# Designing a minibinder against uL30m from *Zymoseptoria tritici*

## The target surface and the starting pose

The target is the large ribosomal subunit protein uL30m, a component of the mitochondrial ribosome. The chain used here may be only one domain of it.

Target sequence: MAYFRITLLRSAIGLPEKTSGVLRALGLRKRLTTVYQPVTPSIAGQVFAVKELVDVQEVDRALTDQEMKELRRPDPGFYVESRAKDLRKEL

The starting binder was a helical minibinder of 83 residues.

Starting design: SEEDAEAIIIVLTIFIIMVKNGEAGKLPARLRRARREMEKKGLSSPEVQEALDRIERVIRTAPSPETLDRELDALLEEWMRRQ

Co-folded model of the target and the binder:
Amino acid sequence: MAYFRITLLRSAIGLPEKTSGVLRALGLRKRLTTVYQPVTPSIAGQVFAVKELVDVQEVDRALTDQEMKELRRPDPGFYVESRAKDLRKEL
Amino acid sequence: SEEDAEAIIIVLTIFIIMVKNGEAGKLPARLRRARREMEKKGLSSPEVQEALDRIERVIRTAPSPETLDRELDALLEEWMRRQ
């Protein structure tokens, strides 16, 4: 099953309610949050509606919750360069 | 048909994403894969073939990624209006 990996790049503040509603339906509530959604006509239309606000990638699988947590943000309190490199090699 | 339009919308969205990601050079191969996948699903009507031929012409003839993005967006909007 193919998926869209979708990351919100810009705040939805000041955007029309229609646009904010699409982001909410996709599960994108905060900047730099990443979600996986299945490749379907409905999701495709939603992604297109907000394409200037998001980074999207077609991927073969959704990441697990643990993999998602490792990608969500760098740890600002402790530098884990070797961990980030390992994750990057898997991609 | 409704199935035909849905399939074309998905293909166009994927291609728009690929152009945005700097992967326009991979579009010819991805289109060949899309044609095979749709044929296996029985999505081979004249409407589908014409849509895929239009997409192929845009990919082949667009002079820049910016033009390619604009033309693919327009095609997707056209197909979404039919729904």

Binder helix 1 lay along the target and made most of the contacts. Near its start, E6 and I10 sat against the target's P41, with I10 also touching T40. Further along, T13 met A44, I16 met F48, and I14 and I17 both reached F4. I14 also touched E58, and I17 touched V56. At the far end of the helix, the side chains of K20 and N21 hydrogen-bonded to the target's backbone at V54 and V56.

Two other helices contributed. From helix 2, R30 formed a salt bridge with the target's E58. From helix 4, D73, L76, E77 and M80 gathered around F48, and D73 also paired with K51. The site therefore combines a greasy strip (F4, P41, A44, V47, F48, V56) with charged residues at K51, E52 and E58.

All structures and outcomes below are computed, not measured: each effect on binding was judged from how a structure prediction model scored the interface. Whether any of these designs binds in reality is unknown.

## Helix 4 beside F48

The first variant carried L76->Y. In the starting design, L76 rested against the target's F48. Predicted affinity increased, and the variant became the current lead. Y76 still touched F48, while T13 of the binder gained contact with V47. K20 lost its hydrogen bond to the V54 backbone, and E77 moved off F48. A likely reason is that tyrosine offers F48 a larger, aromatic surface than leucine does.

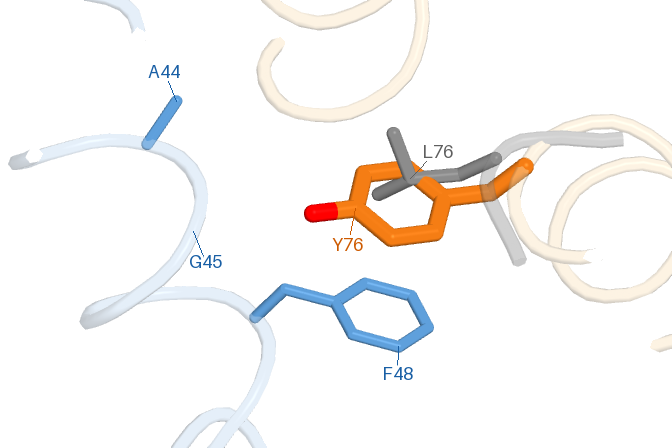
Close-up of L76->Y, with the old side chain in gray, the new one in orange and the target's A44, G45 and F48 in blue. Only one of the repeated predictions is pictured each time, with dashes for its possible hydrogen bonds; the discussion ignores those that don't recur across predictions.

## Helix 1 beside P41

The next variant tested I10->M. In the current lead, I10 touched the target's V39, T40 and P41. Predicted affinity was far lower with methionine, so I10 stayed. The model gave no pose it could trust, which leaves no new contacts to read. Both residues are hydrophobic, so greasiness alone does not seem to be enough here; methionine's longer, more flexible chain may suit the spot less well.

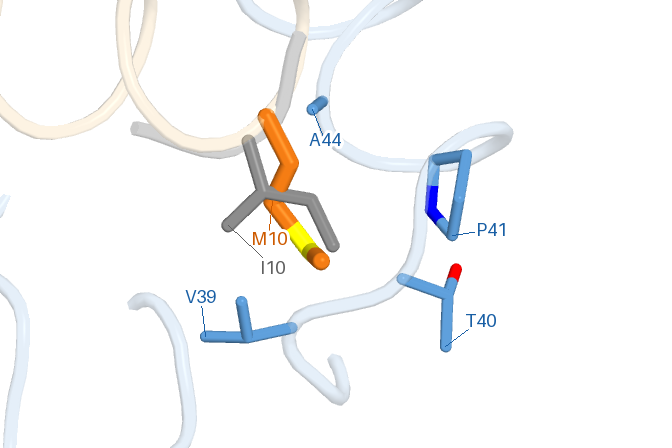
Close-up of I10->M beside the target's V39, T40, P41 and A44.

At the same position, I10->S replaced the isoleucine and its contacts with V39, T40 and P41 by a small polar side chain. Predicted affinity decreased sharply, and the lead did not change. Again the predicted complex was too uncertain to interpret. Serine probably gives up too much hydrophobic surface.

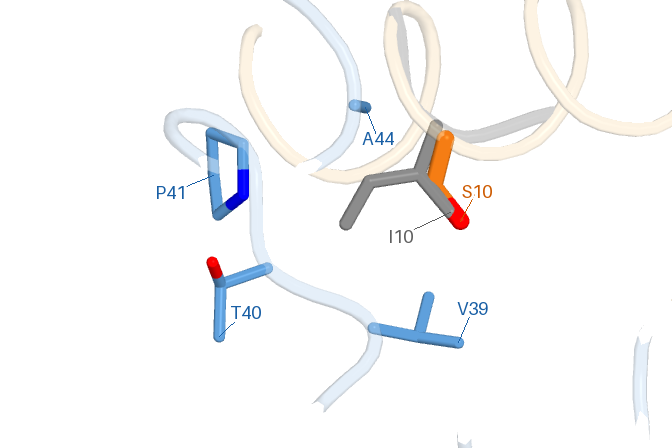
Close-up of I10->S, laid onto the earlier design's pose, near the target's V39, T40, P41 and A44.

## Helix 2 and the end of helix 1, around E58, V56 and K51

R30->Y came next. R30 held a salt bridge with the target's E58. The variant's predicted affinity was much lower than the lead's, and the mutation was dropped. No dependable placement came with it. Tyrosine carries no positive charge to pair with E58, which is the likeliest explanation.

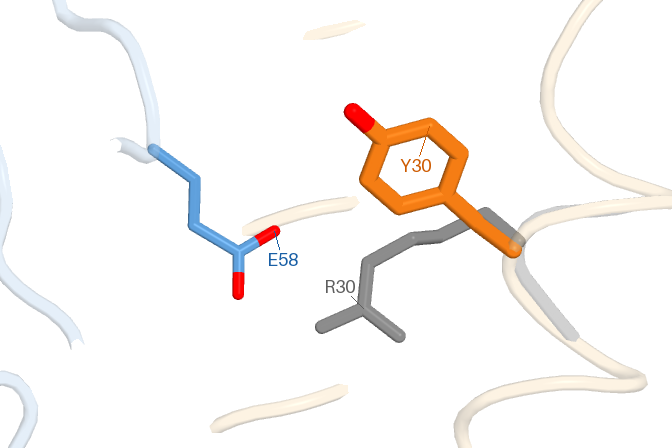
Close-up of R30->Y, laid onto the earlier design's pose, with the target's E58.

Another variant carried I17->R, in the middle of helix 1, where I17 touched the target's F4, V47 and V56. Predicted affinity fell by a large margin, so isoleucine was kept. The model no longer settled on a believable complex. Placing a charged side chain among three hydrophobic residues is probably unfavorable.

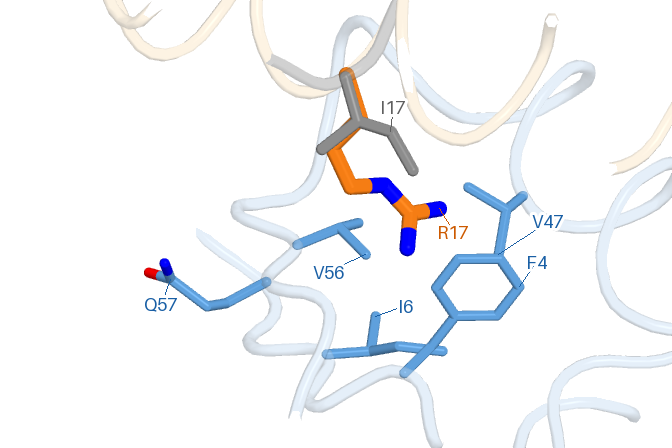
Close-up of I17->R, laid onto the earlier design's pose, with the target's F4, I6, V47, V56 and Q57.

The K20->Y mutation followed. K20 lay against the target's K51, a neighbor of like charge, and also formed a salt bridge with E52. One might expect a neutral residue to relieve the clash of charges, yet predicted affinity was far lower, and K20 remained in the lead. Y20 did touch both K51 and E52, but tyrosine cannot form the salt bridge. Losing that pairing likely cost more than easing the repulsion gained.

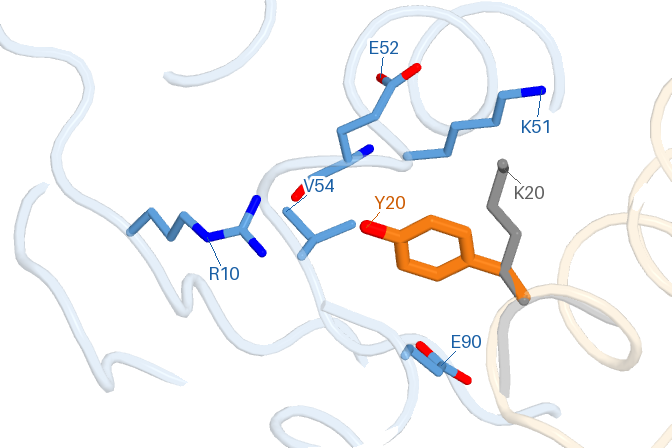
Close-up of K20->Y, with the old binder laid onto the new pose, near the target's R10, K51, E52, V54 and E90.

E23->K reversed a charge at the start of the second helix, where E23 only grazed the target's Q57. Predicted affinity decreased, plainly but less drastically than in the preceding variants, and the lead was unchanged. K23 had no lasting contact with the target. Elsewhere, E77 regained F48, but the binder's R33 lost a salt bridge with E58. That lost pairing may account for the drop, though the link to position 23 is uncertain.

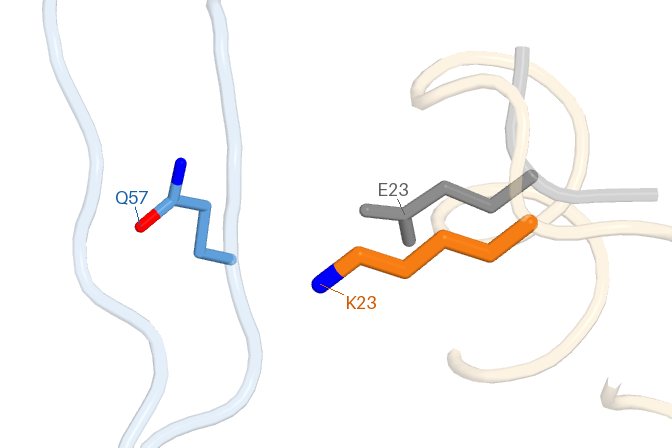
Close-up of E23->K near the target's Q57.

## Return to positions 10, 76 and 21

I10->L then tested a side chain with the same number of carbons as isoleucine, in place of the one touching V39, T40 and P41. Predicted affinity was far lower, and I10 was retained. There was no reliable pose to inspect. Since size and greasiness barely change, shape is the plausible culprit: isoleucine branches right beside the backbone, while leucine branches one carbon further out.

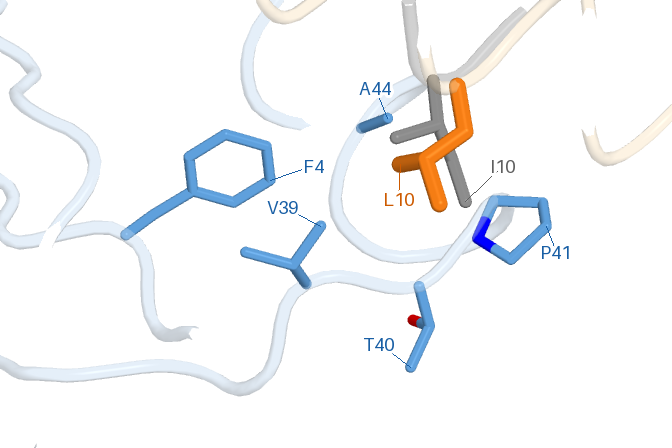
Close-up of I10->L near the target's F4, V39, T40, P41 and A44.

At helix 4, Y76->H exchanged the tyrosine that touched F48 for another aromatic residue. Predicted affinity dropped steeply, and Y76 stayed. H76 still met F48, but the whole pose shifted, and both T13's contact with V47 and D73's contact with F48 disappeared. Histidine's smaller, more polar ring is probably a poorer partner for this hydrophobic patch.

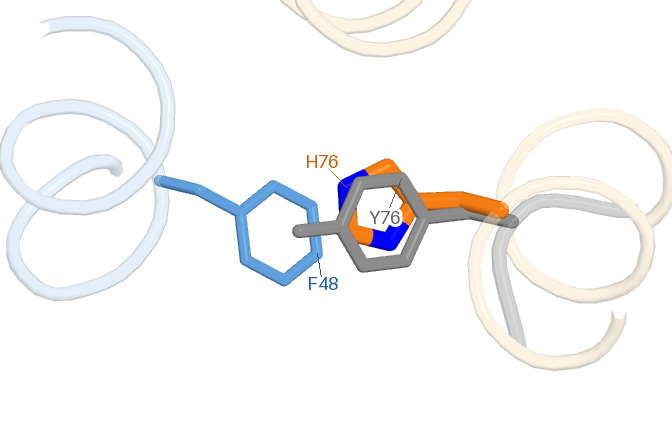
Close-up of Y76->H, with the old binder laid onto the new pose, beside the target's F48.

N21->V altered the end of helix 1, where the asparagine side chain hydrogen-bonded to the target's backbone at V56. Predicted affinity decreased greatly, so the lead kept N21. The model could not place this variant with confidence. Valine's side chain cannot form hydrogen bonds, and losing that link is the likely cost.

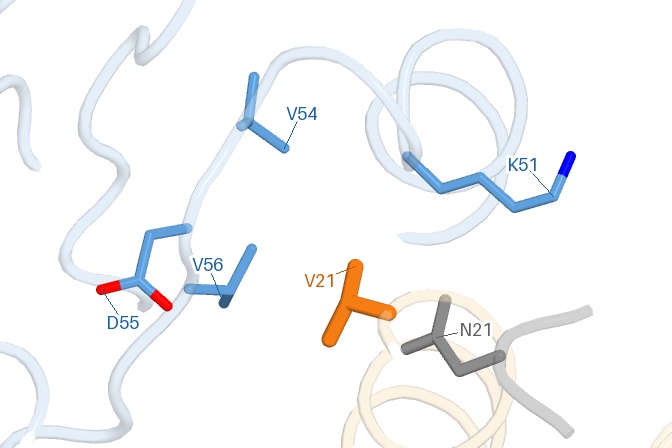
Close-up of N21->V near the target's K51, V54, D55 and V56.

## Helix 1 and the facing E58 contact

I10->V tried a side chain one carbon smaller than the isoleucine that touched V39, T40 and P41. Predicted affinity was higher, and this variant became the current lead, now carrying V10 and Y76. V10 kept contact with P41 only, so the contact list does not explain the gain. Valine does share isoleucine's branching beside the backbone, which leucine, methionine and serine lack as hydrophobic groups, and that may be what this position favors.

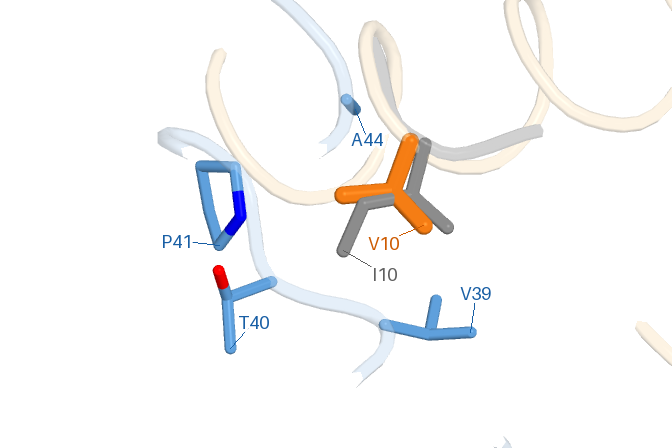
Close-up of I10->V near the target's V39, T40, P41 and A44.

R30->Y was then tried on the new lead, where R30 still paired with the target's E58. Predicted affinity was again far lower, and the arginine stayed. As before, the modelled complex was not trustworthy. The change at position 10 had not removed the apparent need for a positive charge opposite E58.

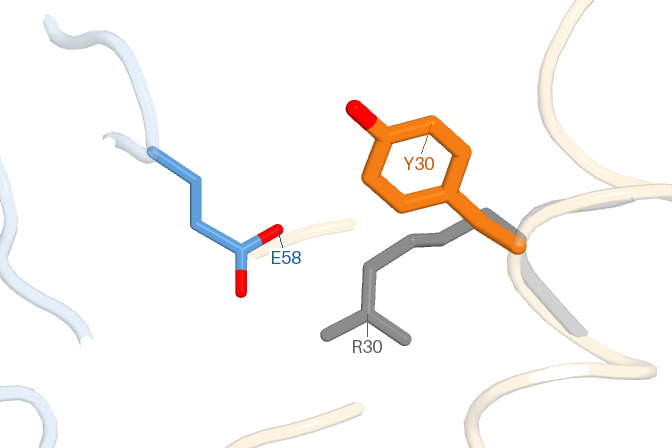
Close-up of R30->Y in the V10 background, laid onto the earlier design's pose, with the target's E58.

R30->M put an uncharged, flexible side chain in place of the arginine and its salt bridge with E58. Predicted affinity decreased by a wide margin, leaving the lead as it was. No firm pose emerged. Methionine has length but no charge, so reach alone probably cannot replace the pairing.

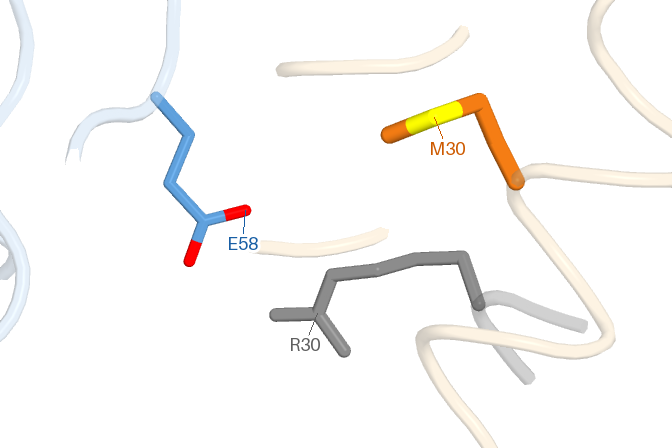
Close-up of R30->M with the target's E58.

E6->G stripped the side chain from a residue near the start of helix 1, where E6 rested against the target's P41. Predicted affinity increased, and the variant became the current lead, with G6, V10 and Y76. G6 made only marginal contact with P41, while V10 gained T40 and D73 lost F48. The glutamate's charge had no recorded partner on the target, so removing it may have cost little; why the prediction actually improved is not clear from the contacts.

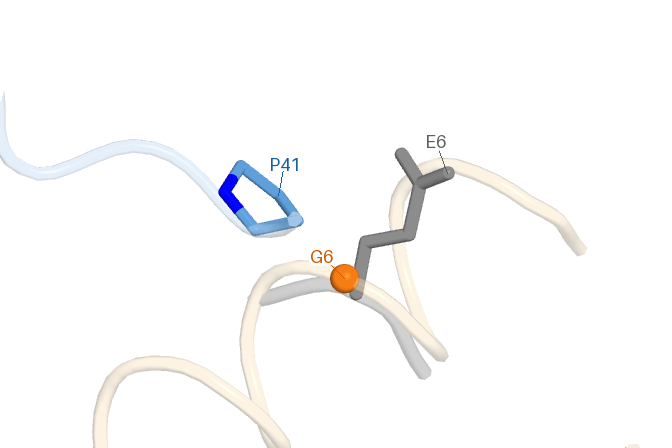
Close-up of E6->G beside the target's P41.

## Away from the interface, then back to its edges

R54->K changed a residue on helix 3 that had no lasting contact with the target. Predicted affinity was essentially unchanged, and the mutation was not carried forward. K54 made no lasting contact either. The swap keeps the positive charge and lies away from the interface, so a neutral result is unsurprising.

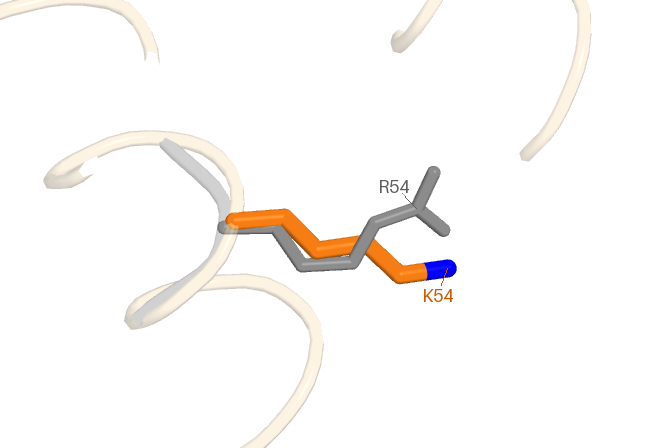
Close-up of R54->K, where no target residue is close enough to be drawn.

With R30->Q, a polar but uncharged side chain took over from the arginine paired with E58. Predicted affinity was much lower, and R30 was kept. Q30 only brushed E58. Glutamine can hydrogen-bond but cannot form a salt bridge, which suggests that polarity without charge falls short here.

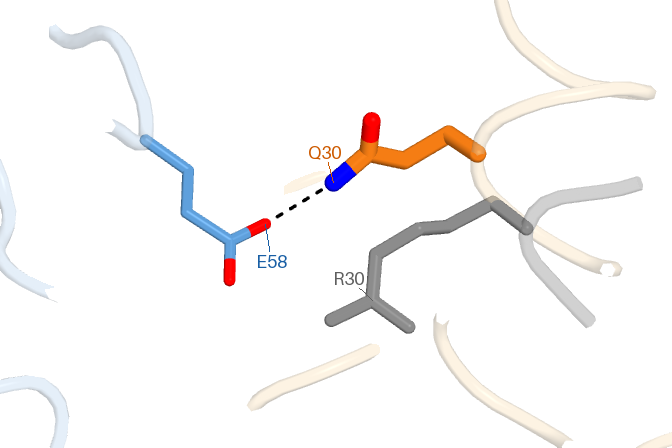
Close-up of R30->Q with the target's E58.

L68->T affected a helix 4 residue with no steady contact with the target. Predicted affinity held level, and the lead kept its leucine. T68 did not reach the target either, in keeping with the flat result.

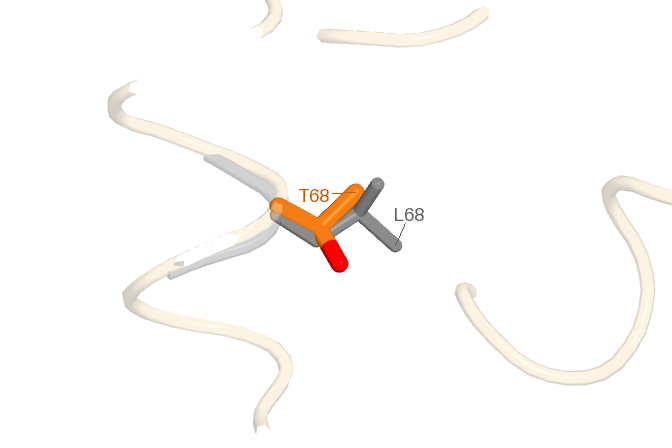
Close-up of L68->T, where no target residue is close enough to be drawn.

I14->Y enlarged a central helix 1 residue that touched the target's F4 and E58. Predicted affinity fell heavily, so I14 remained. Y14 kept both contacts and added a hydrogen bond to E58, but I17 lost its contact with F4. The bulkier side chain may have disturbed its hydrophobic neighborhood, and the extra bond did not compensate in the prediction.

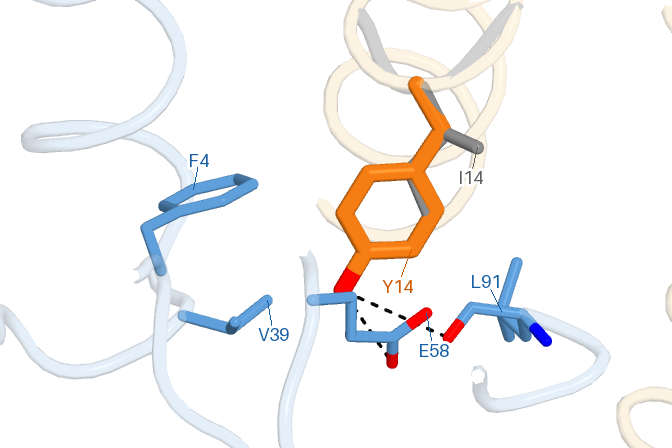
Close-up of I14->Y, with the old binder laid onto the new pose, near the target's F4, V39, E58 and L91.

E77->N removed a negative charge from helix 4, where E77 made slight contact with F48. Predicted affinity was about the same, and the mutation was not adopted. N77 touched F48 just as lightly, while D73 regained contact with it. Such a marginal contact probably contributes little.

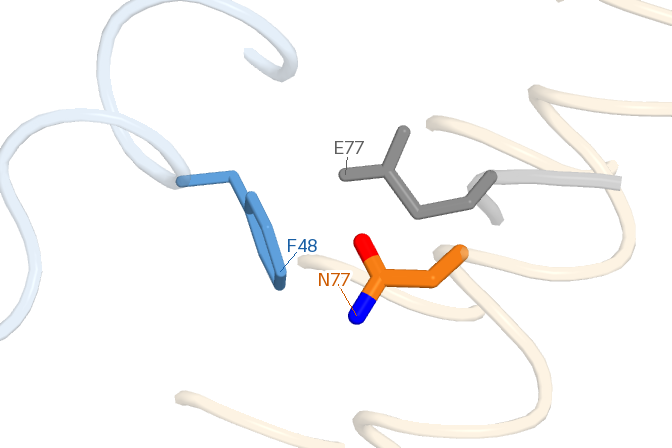
Close-up of E77->N near the target's F48.

## The best design

The best design was the lead carrying E6->G/I10->V/L76->Y. Its predicted affinity was far higher than the starting design's, and its interface was modelled with confidence.

Final design: SEEDAGAIIVVLTIFIIMVKNGEAGKLPARLRRARREMEKKGLSSPEVQEALDRIERVIRTAPSPETLDRELDALYEEWMRRQ

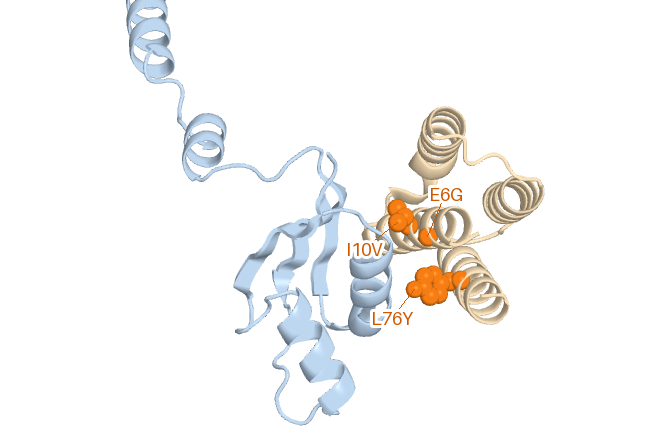
The whole final complex, with the target in pale blue, the binder in pale orange and the side chains that differ from the start shown as orange spheres.

## What this target wants from a binder

The predictions favor a hydrophobic helix laid along F4, P41, A44, V47, F48 and V56, pinned by a few specific polar contacts.

Beside T40 and P41, position 10 favors a small hydrophobic side chain branched next to the backbone: valine ranked above isoleucine, while leucine, methionine and serine all fared much worse. Positions 14 and 17 favor isoleucine over the one alternative tried at each, so bulk at 14 and charge at 17 are best avoided. Opposite F48, position 76 favors tyrosine over both leucine and histidine, pointing to a large aromatic side chain that is not too polar.

Position 30 gave the most consistent polar lesson. Tyrosine, methionine and glutamine all failed to replace the arginine facing E58, so a positive charge looks important, though lysine was never tried. K20, paired with E52, and N21, bonded to the V56 backbone, also appear worth keeping, on the evidence of one substitution each. Lysine at position 23 is better avoided, for reasons that remain unclear.

Glycine at position 6 was favored over glutamate, but no other residue was tested there. The single changes at 54, 68 and 77 made almost no predicted difference, which suggests these positions are more tolerant. T13, I16 and D73 also touch the target in the final model, but they were never mutated, so their importance is still untested.